Sequence variants of a minibinder against a bacterial IrrE N-terminal-like domain-containing protein

The target, a bacterial IrrE N-terminal-like domain-containing protein, was represented by this sequence: MLNSHIRYLIEKLEVTIIYGDGFNSAGMYFEEENIILINSNQNEFYQTKAILHELGHAAKHKGEMELYNLAFSLHSKMENEAEEFMIENLIKHYAEYTDQDNANWLKFMEDYEIEPKYEFVVKEMMASEYLGSEQFNSFIE

The starting design was a 66-residue minibinder: MTEAQRIGRLVEQLVARYLRLKAEAARRPSPEVQRQIADTLAQIRVAPAAYPDAVERDAERERRRN

Predicted structure:
Amino acid sequence: MLNSHIRYLIEKLEVTIIYGDGFNSAGMYFEEENIILINSNQNEFYQTKAILHELGHAAKHKGEMELYNLAFSLHSKMENEAEEFMIENLIKHYAEYTDQDNANWLKFMEDYEIEPKYEFVVKEMMASEYLGSEQFNSFIE
Amino acid sequence: MTEAQRIGRLVEQLVARYLRLKAEAARRPSPEVQRQIADTLAQIRVAPAAYPDAVERDAERERRRN
């Protein structure tokens, strides 16, 4: 199911996934040819997270990657947005298989190794997925 | 090394070269650097085209070893 979600995103965003083993990062988005490079020296769990992160760049930062690569002031912001795209899509998958009464944001963050700084984002996104409306997000804060 | 792995490494190397040249062009613009950028991008445009078929050919070879 998560693999089919990723395939949907790949098709929608028209990206090409290519695996390589010669760089130090988990992955890279190359916008000029809409290519995502994924480090093959990591296991499937980390490859999946890297793919979703790079899909975040393809979805949110197309046309902006030149500034990202040359300007330090935008690097942190754009990396944060790509990470949040990853989290959003992991939560959509989690919500398909976990009913609201069993939903646990802390366990989700532990299981997917989400950095603590995204705690508020995770809570907000989980609220959105289970309530179907942003008007009631204060319910889960 | 498999055919897909060779293509993956080539694309990776070309992308790294492209990014280095773009950084150089930002620092020290020149017609020579711009020509090298264009040549590198043209190679990145072509190299991935064979990747899906290479993955399939590698998978077929693996099936035959069984």
């Amino acid at each position: 199911m998560l693999n089919s979600h990723i395939r949907y995103l790949i098709e929608k965003l028209e990206v090409t996934i290519i695996y390589g083993d010669g760089f130090n990062s988990a992955g890279m988005y190359f916008e000029e040819e809409n290519i995502i490079l994924i480090n093959s020296n990591q296991n499937e769990f980390y490859q999946t997270k890297a793919i979703l992160h790079e899909l975040g760049h393809a979805a949110k930062h197309k046309g902006e990657m030149e500034l990202y690569n040359l300007a330090f002031s935008l690097h942190s912001k754009m990396e944060n947005e790509a990470e949040e795209f990853m989290i959003e899509n992991l939560i959509k998958h989690y919500a398909e298989y976990t009913d609201q009464d069993n939903a646990n944001w802390l366990k989700f963050m532990e299981d997917y190794e989400i950095e603590p700084k995204y705690e508020f984002v995770v809570k907000e996104m989980m609220a959105s997925e289970y309530l179907g409306s942003e008007q009631f997000n204060s319910f889960i804060e | 090394m498999t055919e897909a792995q060779r293509i993956g490494r080539l694309v990776e190397q070309l992308v790294a070269r492209y990014l280095r040249l773009k950084a150089e062009a930002a620092r020290r613009p020149s017609p020579e650097v711009q020509r090298q950028i264009a040549d590198t991008l043209a190679q990145i445009r072509v190299a991935p085209a064979a990747y899906p078929d290479a993955v399939e050919r590698d998978a077929e070879r693996e099936r035959r070893r069984n």

The site centred on the target's strand residues I18, M28, F30 and L37, bordered by loops carrying D21, F23, E32 and E33. Helix 1 of the binder laid V11, E12, V15, Y18 and L19 across this surface, with R9 and K22 forming salt bridges to target D21 and E66. Helix 2 contributed L41, I44, R45, P48 and Y51.

All structures were predicted, and the effect of each edit was judged from how the modelled interface scored, not from measurement. Each mutant was made from, and compared with, the best design so far, called the parent.

The first mutant combined E12F with L41Y and scored above the starting design. In helix 1, E12 had hydrogen bonded to the backbone of target G22 and F23, but had also held a negative charge near target D21. F12 instead lay against target G20, D21, F23, L37 and I38. In helix 2, Y41 kept the leucine's contacts with target F30 and E32 and added a hydrogen bond to E33. Binder A16 also reached target F23, while binder I44 and R45 drew away from E33. Relief of charge repulsion and better burial of nonpolar surface were plausible causes, although neither edit could be credited alone. Both were carried forward.

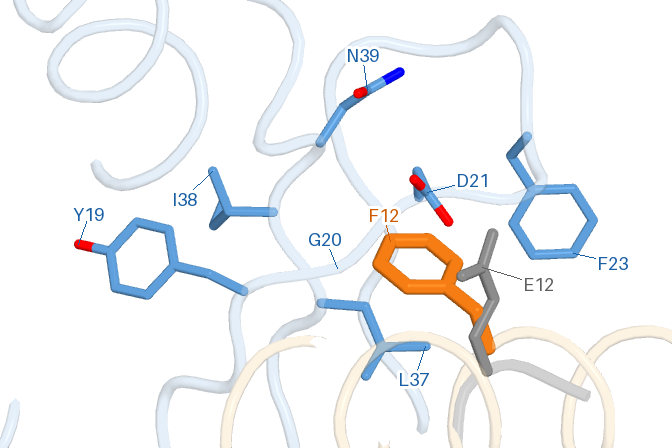
E12F among target G20, D21, F23, L37 and I38, with the old side chain gray, the new one orange and target residues blue. The close-ups each come from a single predicted structure, whose polar contacts are dashed; the text goes by what most predictions agree on, which may be fewer bonds.

The G8D and Y51R mutant scored far below the parent and could not be placed reliably on the target. In the parent, G8 of helix 1 had grazed target I18, Y19 and G20, while Y51 of helix 2 had rested on I18 and hydrogen bonded to the Y19 backbone. Both edits brought charge to a closely fitted, largely nonpolar patch, and either could have been responsible.

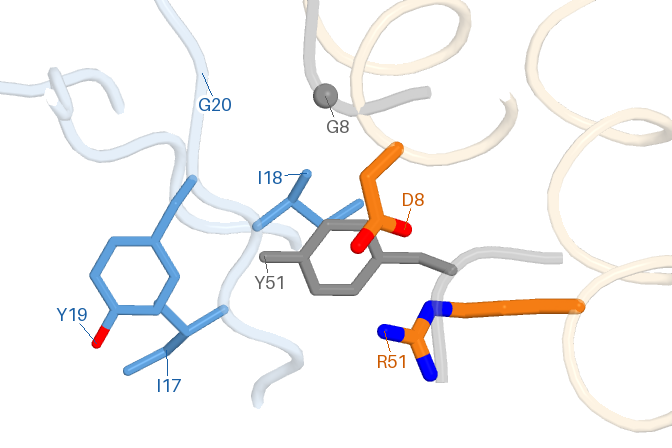
G8D and Y51R beside target I17, I18, Y19 and G20.

Pairing F12L with A23I gave a mutant predicted to bind far worse. Leucine removed the ring that had covered target F23 and L37, and isoleucine added bulk farther along helix 1, where alanine had only brushed target L70. Both positions stayed nonpolar, and with no dependable model of the complex, the contacts did not explain so large a drop.

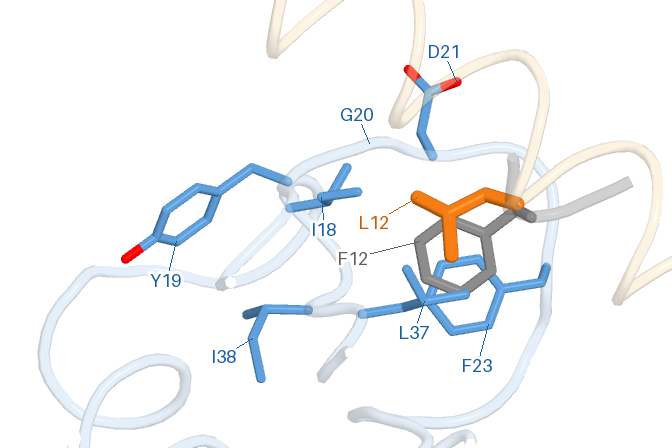
F12L with target G20, D21, F23, L37 and I38.

With G8M and Y51W, the design fell far below the parent, and its position on the target became uncertain. Neither edit introduced a charge, but both enlarged side chains facing target I18 and Y19. Crowding of that strand, or loss of the tyrosine's hydrogen bond to it, may have accounted for the result.

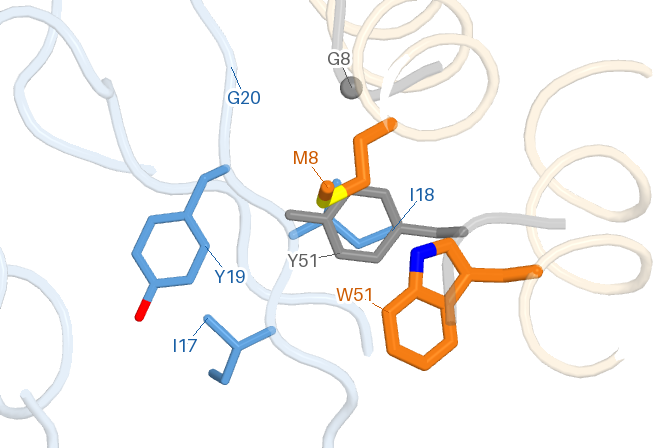
G8M and Y51W along target I17, I18, Y19 and G20.

The combination of I44R and Y51W was predicted to bind far worse than the parent. No clear binding arrangement emerged. Binder I44 had lain against target F30, a nonpolar contact that a charged arginine would probably reproduce poorly. The recurrence of Y51W cast suspicion on the tryptophan, but it again came with a second edit.

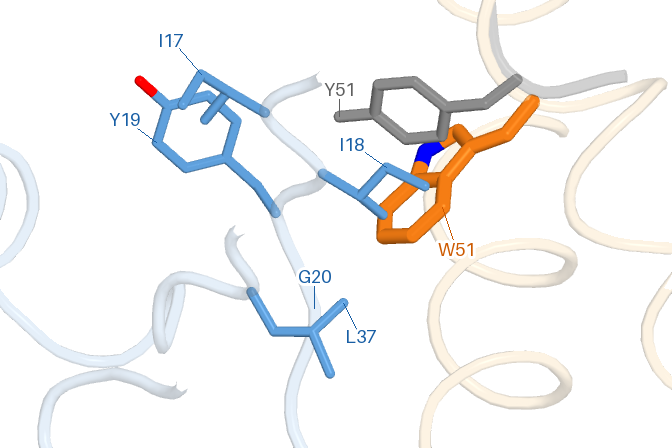
Y51W, laid onto the parent's pose, near target I17, I18, Y19, G20 and L37.

A mutant carrying V11K and Y51F scored far below the parent and had no reliable placement. Binder V11 and Y51 had both met target I18, one from each helix. Lysine put a charge beside that hydrophobic side chain, while phenylalanine kept the ring at position 51 but lacked the hydroxyl for bonding to the target backbone. The two possible costs could not be separated.

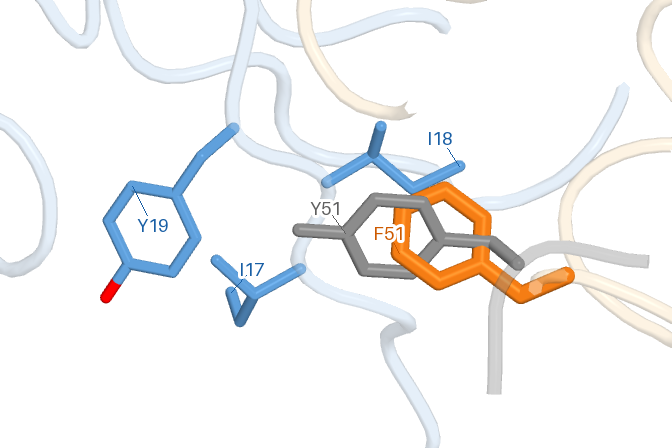
Y51F, laid onto the parent's pose, next to target I17, I18 and Y19.

The single edit P48V was predicted to bind better than the parent. Valine touched the same target residues as proline, I18 and I35, and the only added contact was a hydrogen bond from binder Y41 to the backbone of target E32. Proline lacks a backbone amide hydrogen and restricts helix geometry, so its replacement may have let helix 2 settle more favorably while preserving the nonpolar contact. P48V was kept.

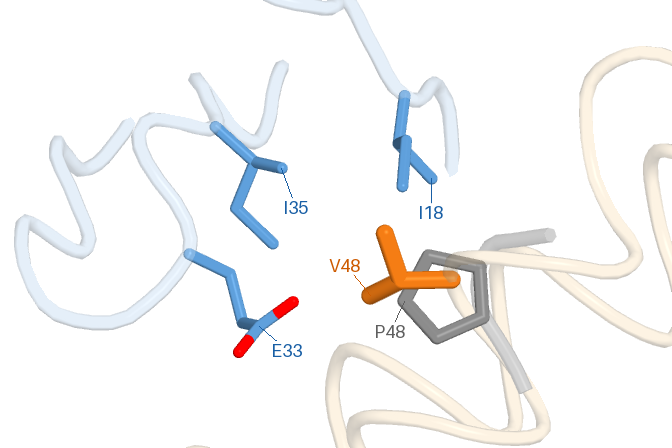
P48V with target I18, E33 and I35.

Together, A4V and K22H scored about level with the new parent. These helix 1 positions had made only glancing contact, A4 with target Y19 and K22 with target E66, and neither replacement engaged the target consistently. The salt bridge that K22 had formed in the starting design thus appeared dispensable. The edits were not retained.

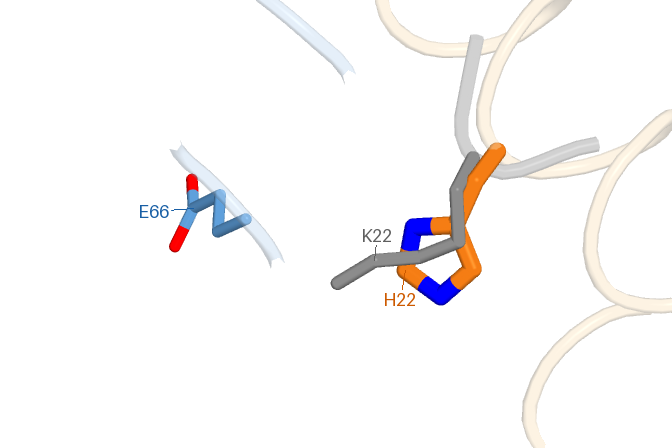
K22H and target E66.

On its own, Y51D scored far below the parent. Tyrosine had covered target I18 and hydrogen bonded to the Y19 backbone, whereas the short, charged aspartate scarcely reached I17 and I18. This mutant isolated position 51 as important, though it did not distinguish the lost ring and hydrogen bond from the added charge.

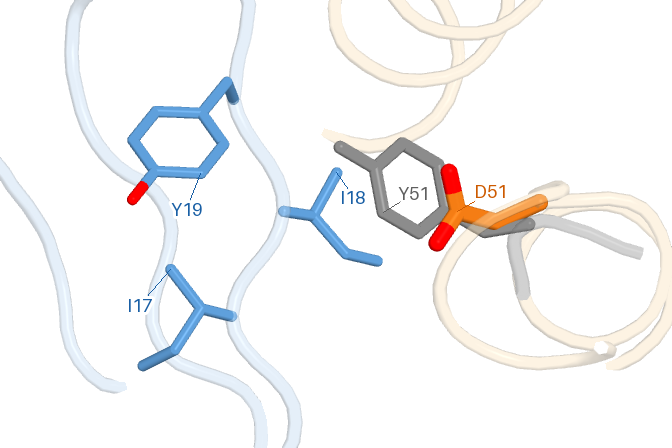
Y51D facing target I17, I18 and Y19.

The V11I and F12N mutant was predicted to bind far worse and yielded no trustworthy complex. Isoleucine was a modest enlargement next to target I18. Asparagine was the greater chemical change, placing a polar amide where phenylalanine had contacted target G20, F23, L37 and I38. That made F12N the likelier cause, without excluding V11I.

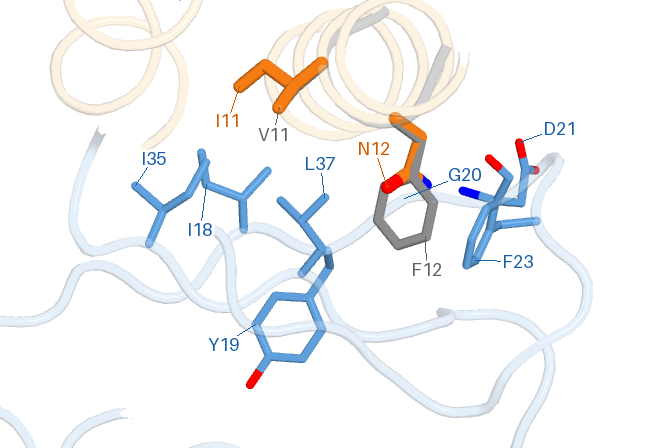
V11I and F12N, laid onto the parent's pose, with target I18, G20, F23 and L37.

Introducing V15E with A23L left the design scoring far below the parent, with its docking unresolved. Binder V15 had sat against target F30 and L37, in the middle of the nonpolar surface, where burying a carboxylate would probably be costly. However, this was also another large drop involving a bigger residue at binder position 23, near target L70, so A23L may have contributed.

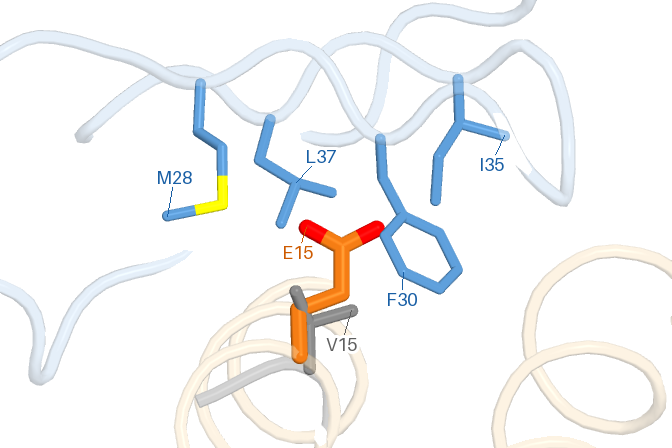
V15E, laid onto the parent's pose, among target M28, F30, I35 and L37.

The pair G8A and F12H was predicted to bind far worse than the parent. No convincing bound structure was obtained. Histidine offered a more polar ring to target F23 and L37, and alanine added a methyl group where helix 1 passed close to target I18, Y19 and G20. Either the polarity or the tighter fit could have disrupted this region.

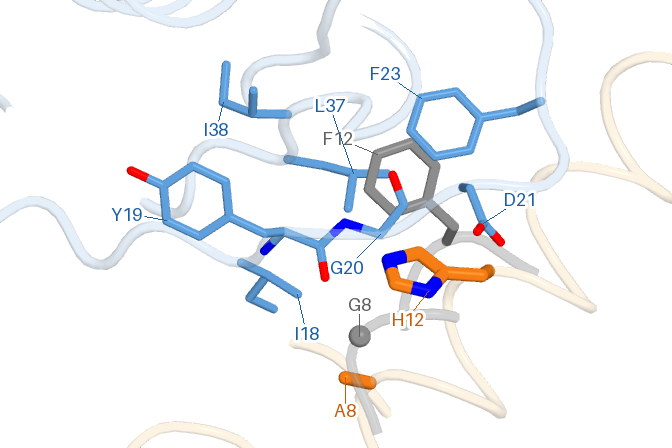
G8A and F12H near target I18, Y19, G20, F23 and L37.

When G8F accompanied R45H, the mutant scored far below the parent and lacked a well-defined position on the target. Binder R45 had only skimmed target E33, so a clash from the large ring at position 8 seemed the more likely explanation. Every replacement of G8 had coincided with a large drop, consistent with little room against the target strand, although none was made alone.

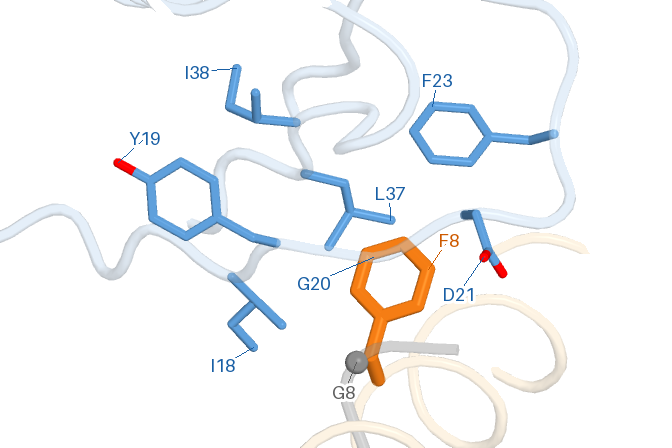
G8F beside target I18, Y19, G20, D21 and F23.

The V15L mutant was predicted to bind worse than the parent. Leucine kept contact with target F30 but exchanged L37 for M28. Binder Y18 also stopped packing against target E32, and binder Y41 lost its hydrogen bond to that residue's backbone. Hydrophobicity alone was evidently insufficient at position 15, where the longer side chain may have shifted neighboring contacts. Valine stayed.

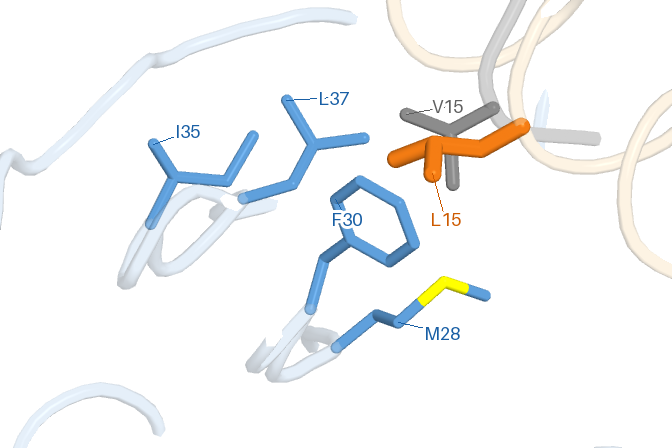
V15L with target M28, F30, I35 and L37.

Combining L19F with Y41L produced a mutant that scored above the parent. In helix 1, L19 had contacted only target M28, whereas F19 also reached F30 and the helical residues N69 and L70. Y41L restored the starting leucine, which kept target F30 but gave up the packing and hydrogen bonds with E32 and E33. Elsewhere, binder F12 gained target Y19 and N39, and binder V15 gained target F23. The larger ring, spanning target strand and helix, was a plausible source of the gain, but the edits were not separated. Both passed into the parent.

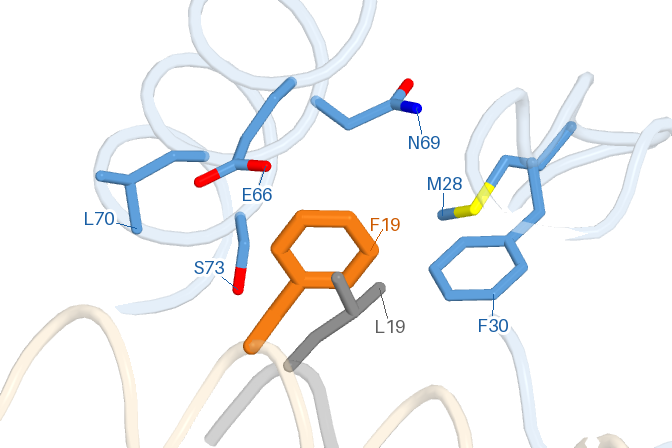
L19F among target M28, F30, N69 and L70.

Made alone, F12V was predicted to bind about as well as this parent. Valine retained target G20 and F23 but lost Y19, D21, L37, I38 and N39, and binder V15 lost its contact with F23. The shrunken footprint did not explain the unchanged outcome. A ring at position 12 was apparently unnecessary in this background, which cautioned against blaming the earlier paired drops simply on its removal. The parent kept F12.

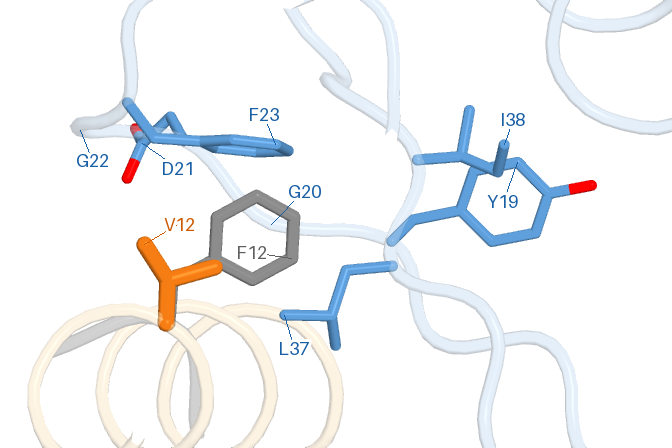
F12V with target G20, D21, F23, L37 and I38.

The Y18R and V48M mutant scored far below the parent. In helix 1, R18 still touched target F30 and replaced the tyrosine's packing and hydrogen bond at E32 with a salt bridge, and binder K22 also paired with E32. In helix 2, M48 kept target I35 but left I18 for E33. Binder F12 meanwhile lost target Y19, D21 and N39. The new charge pairs apparently did not compensate for the lost packing, though neither edit could be singled out. Neither was adopted.

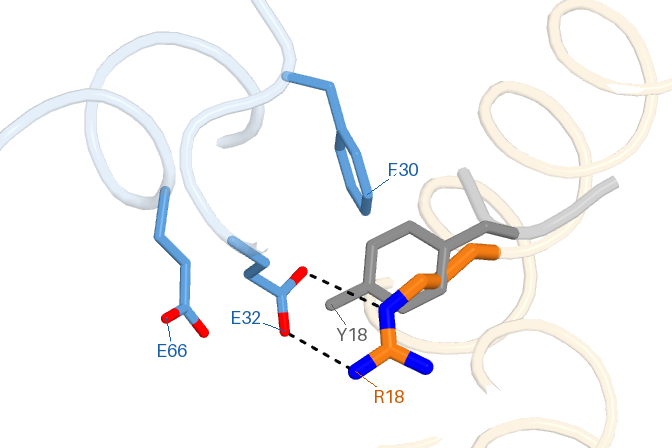
Y18R near target F30, E32 and E66.

The best design overall carried E12F, L19F and P48V, with position 41 returned to leucine. It scored far above the starting design, and its interface was predicted with confidence.

Its sequence was: MTEAQRIGRLVFQLVARYFRLKAEAARRPSPEVQRQIADTLAQIRVAVAAYPDAVERDAERERRRN

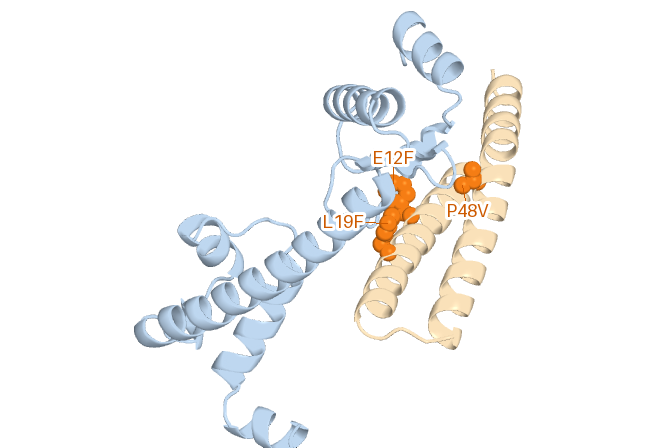
The whole final complex, with the target pale blue, the binder pale orange and the side chains changed by E12F, L19F and P48V as orange spheres.

Overall, the predictions favored a binder that covered the target's nonpolar strands with well-fitted, uncharged side chains. On helix 1, this meant valine at 11 against target I18, phenylalanine or valine at 12 against target G20 and F23, and valine in preference to leucine at 15 against target F30 and L37. The best design also had tyrosine at 18, hydrogen bonded to target E32, and phenylalanine at 19, reaching from target M28 to L70. On helix 2, the clearest preferences were valine over proline at 48 and tyrosine over aspartate at 51, where it covered target I18 and bonded to the Y19 backbone. Binder L41 and I44 completed the cover over target F30.

The predictions argued against replacing binder Y51 or lengthening V15. Less directly, because the edits came in pairs, they disfavored any side chain at binder position 8, added bulk at 23, polar residues at 12, and charge at 11, 15 or 44. Binder positions 4 and 22 tolerated the changes tried, and salt bridges at the rim appeared to be no substitute for close nonpolar packing at the centre.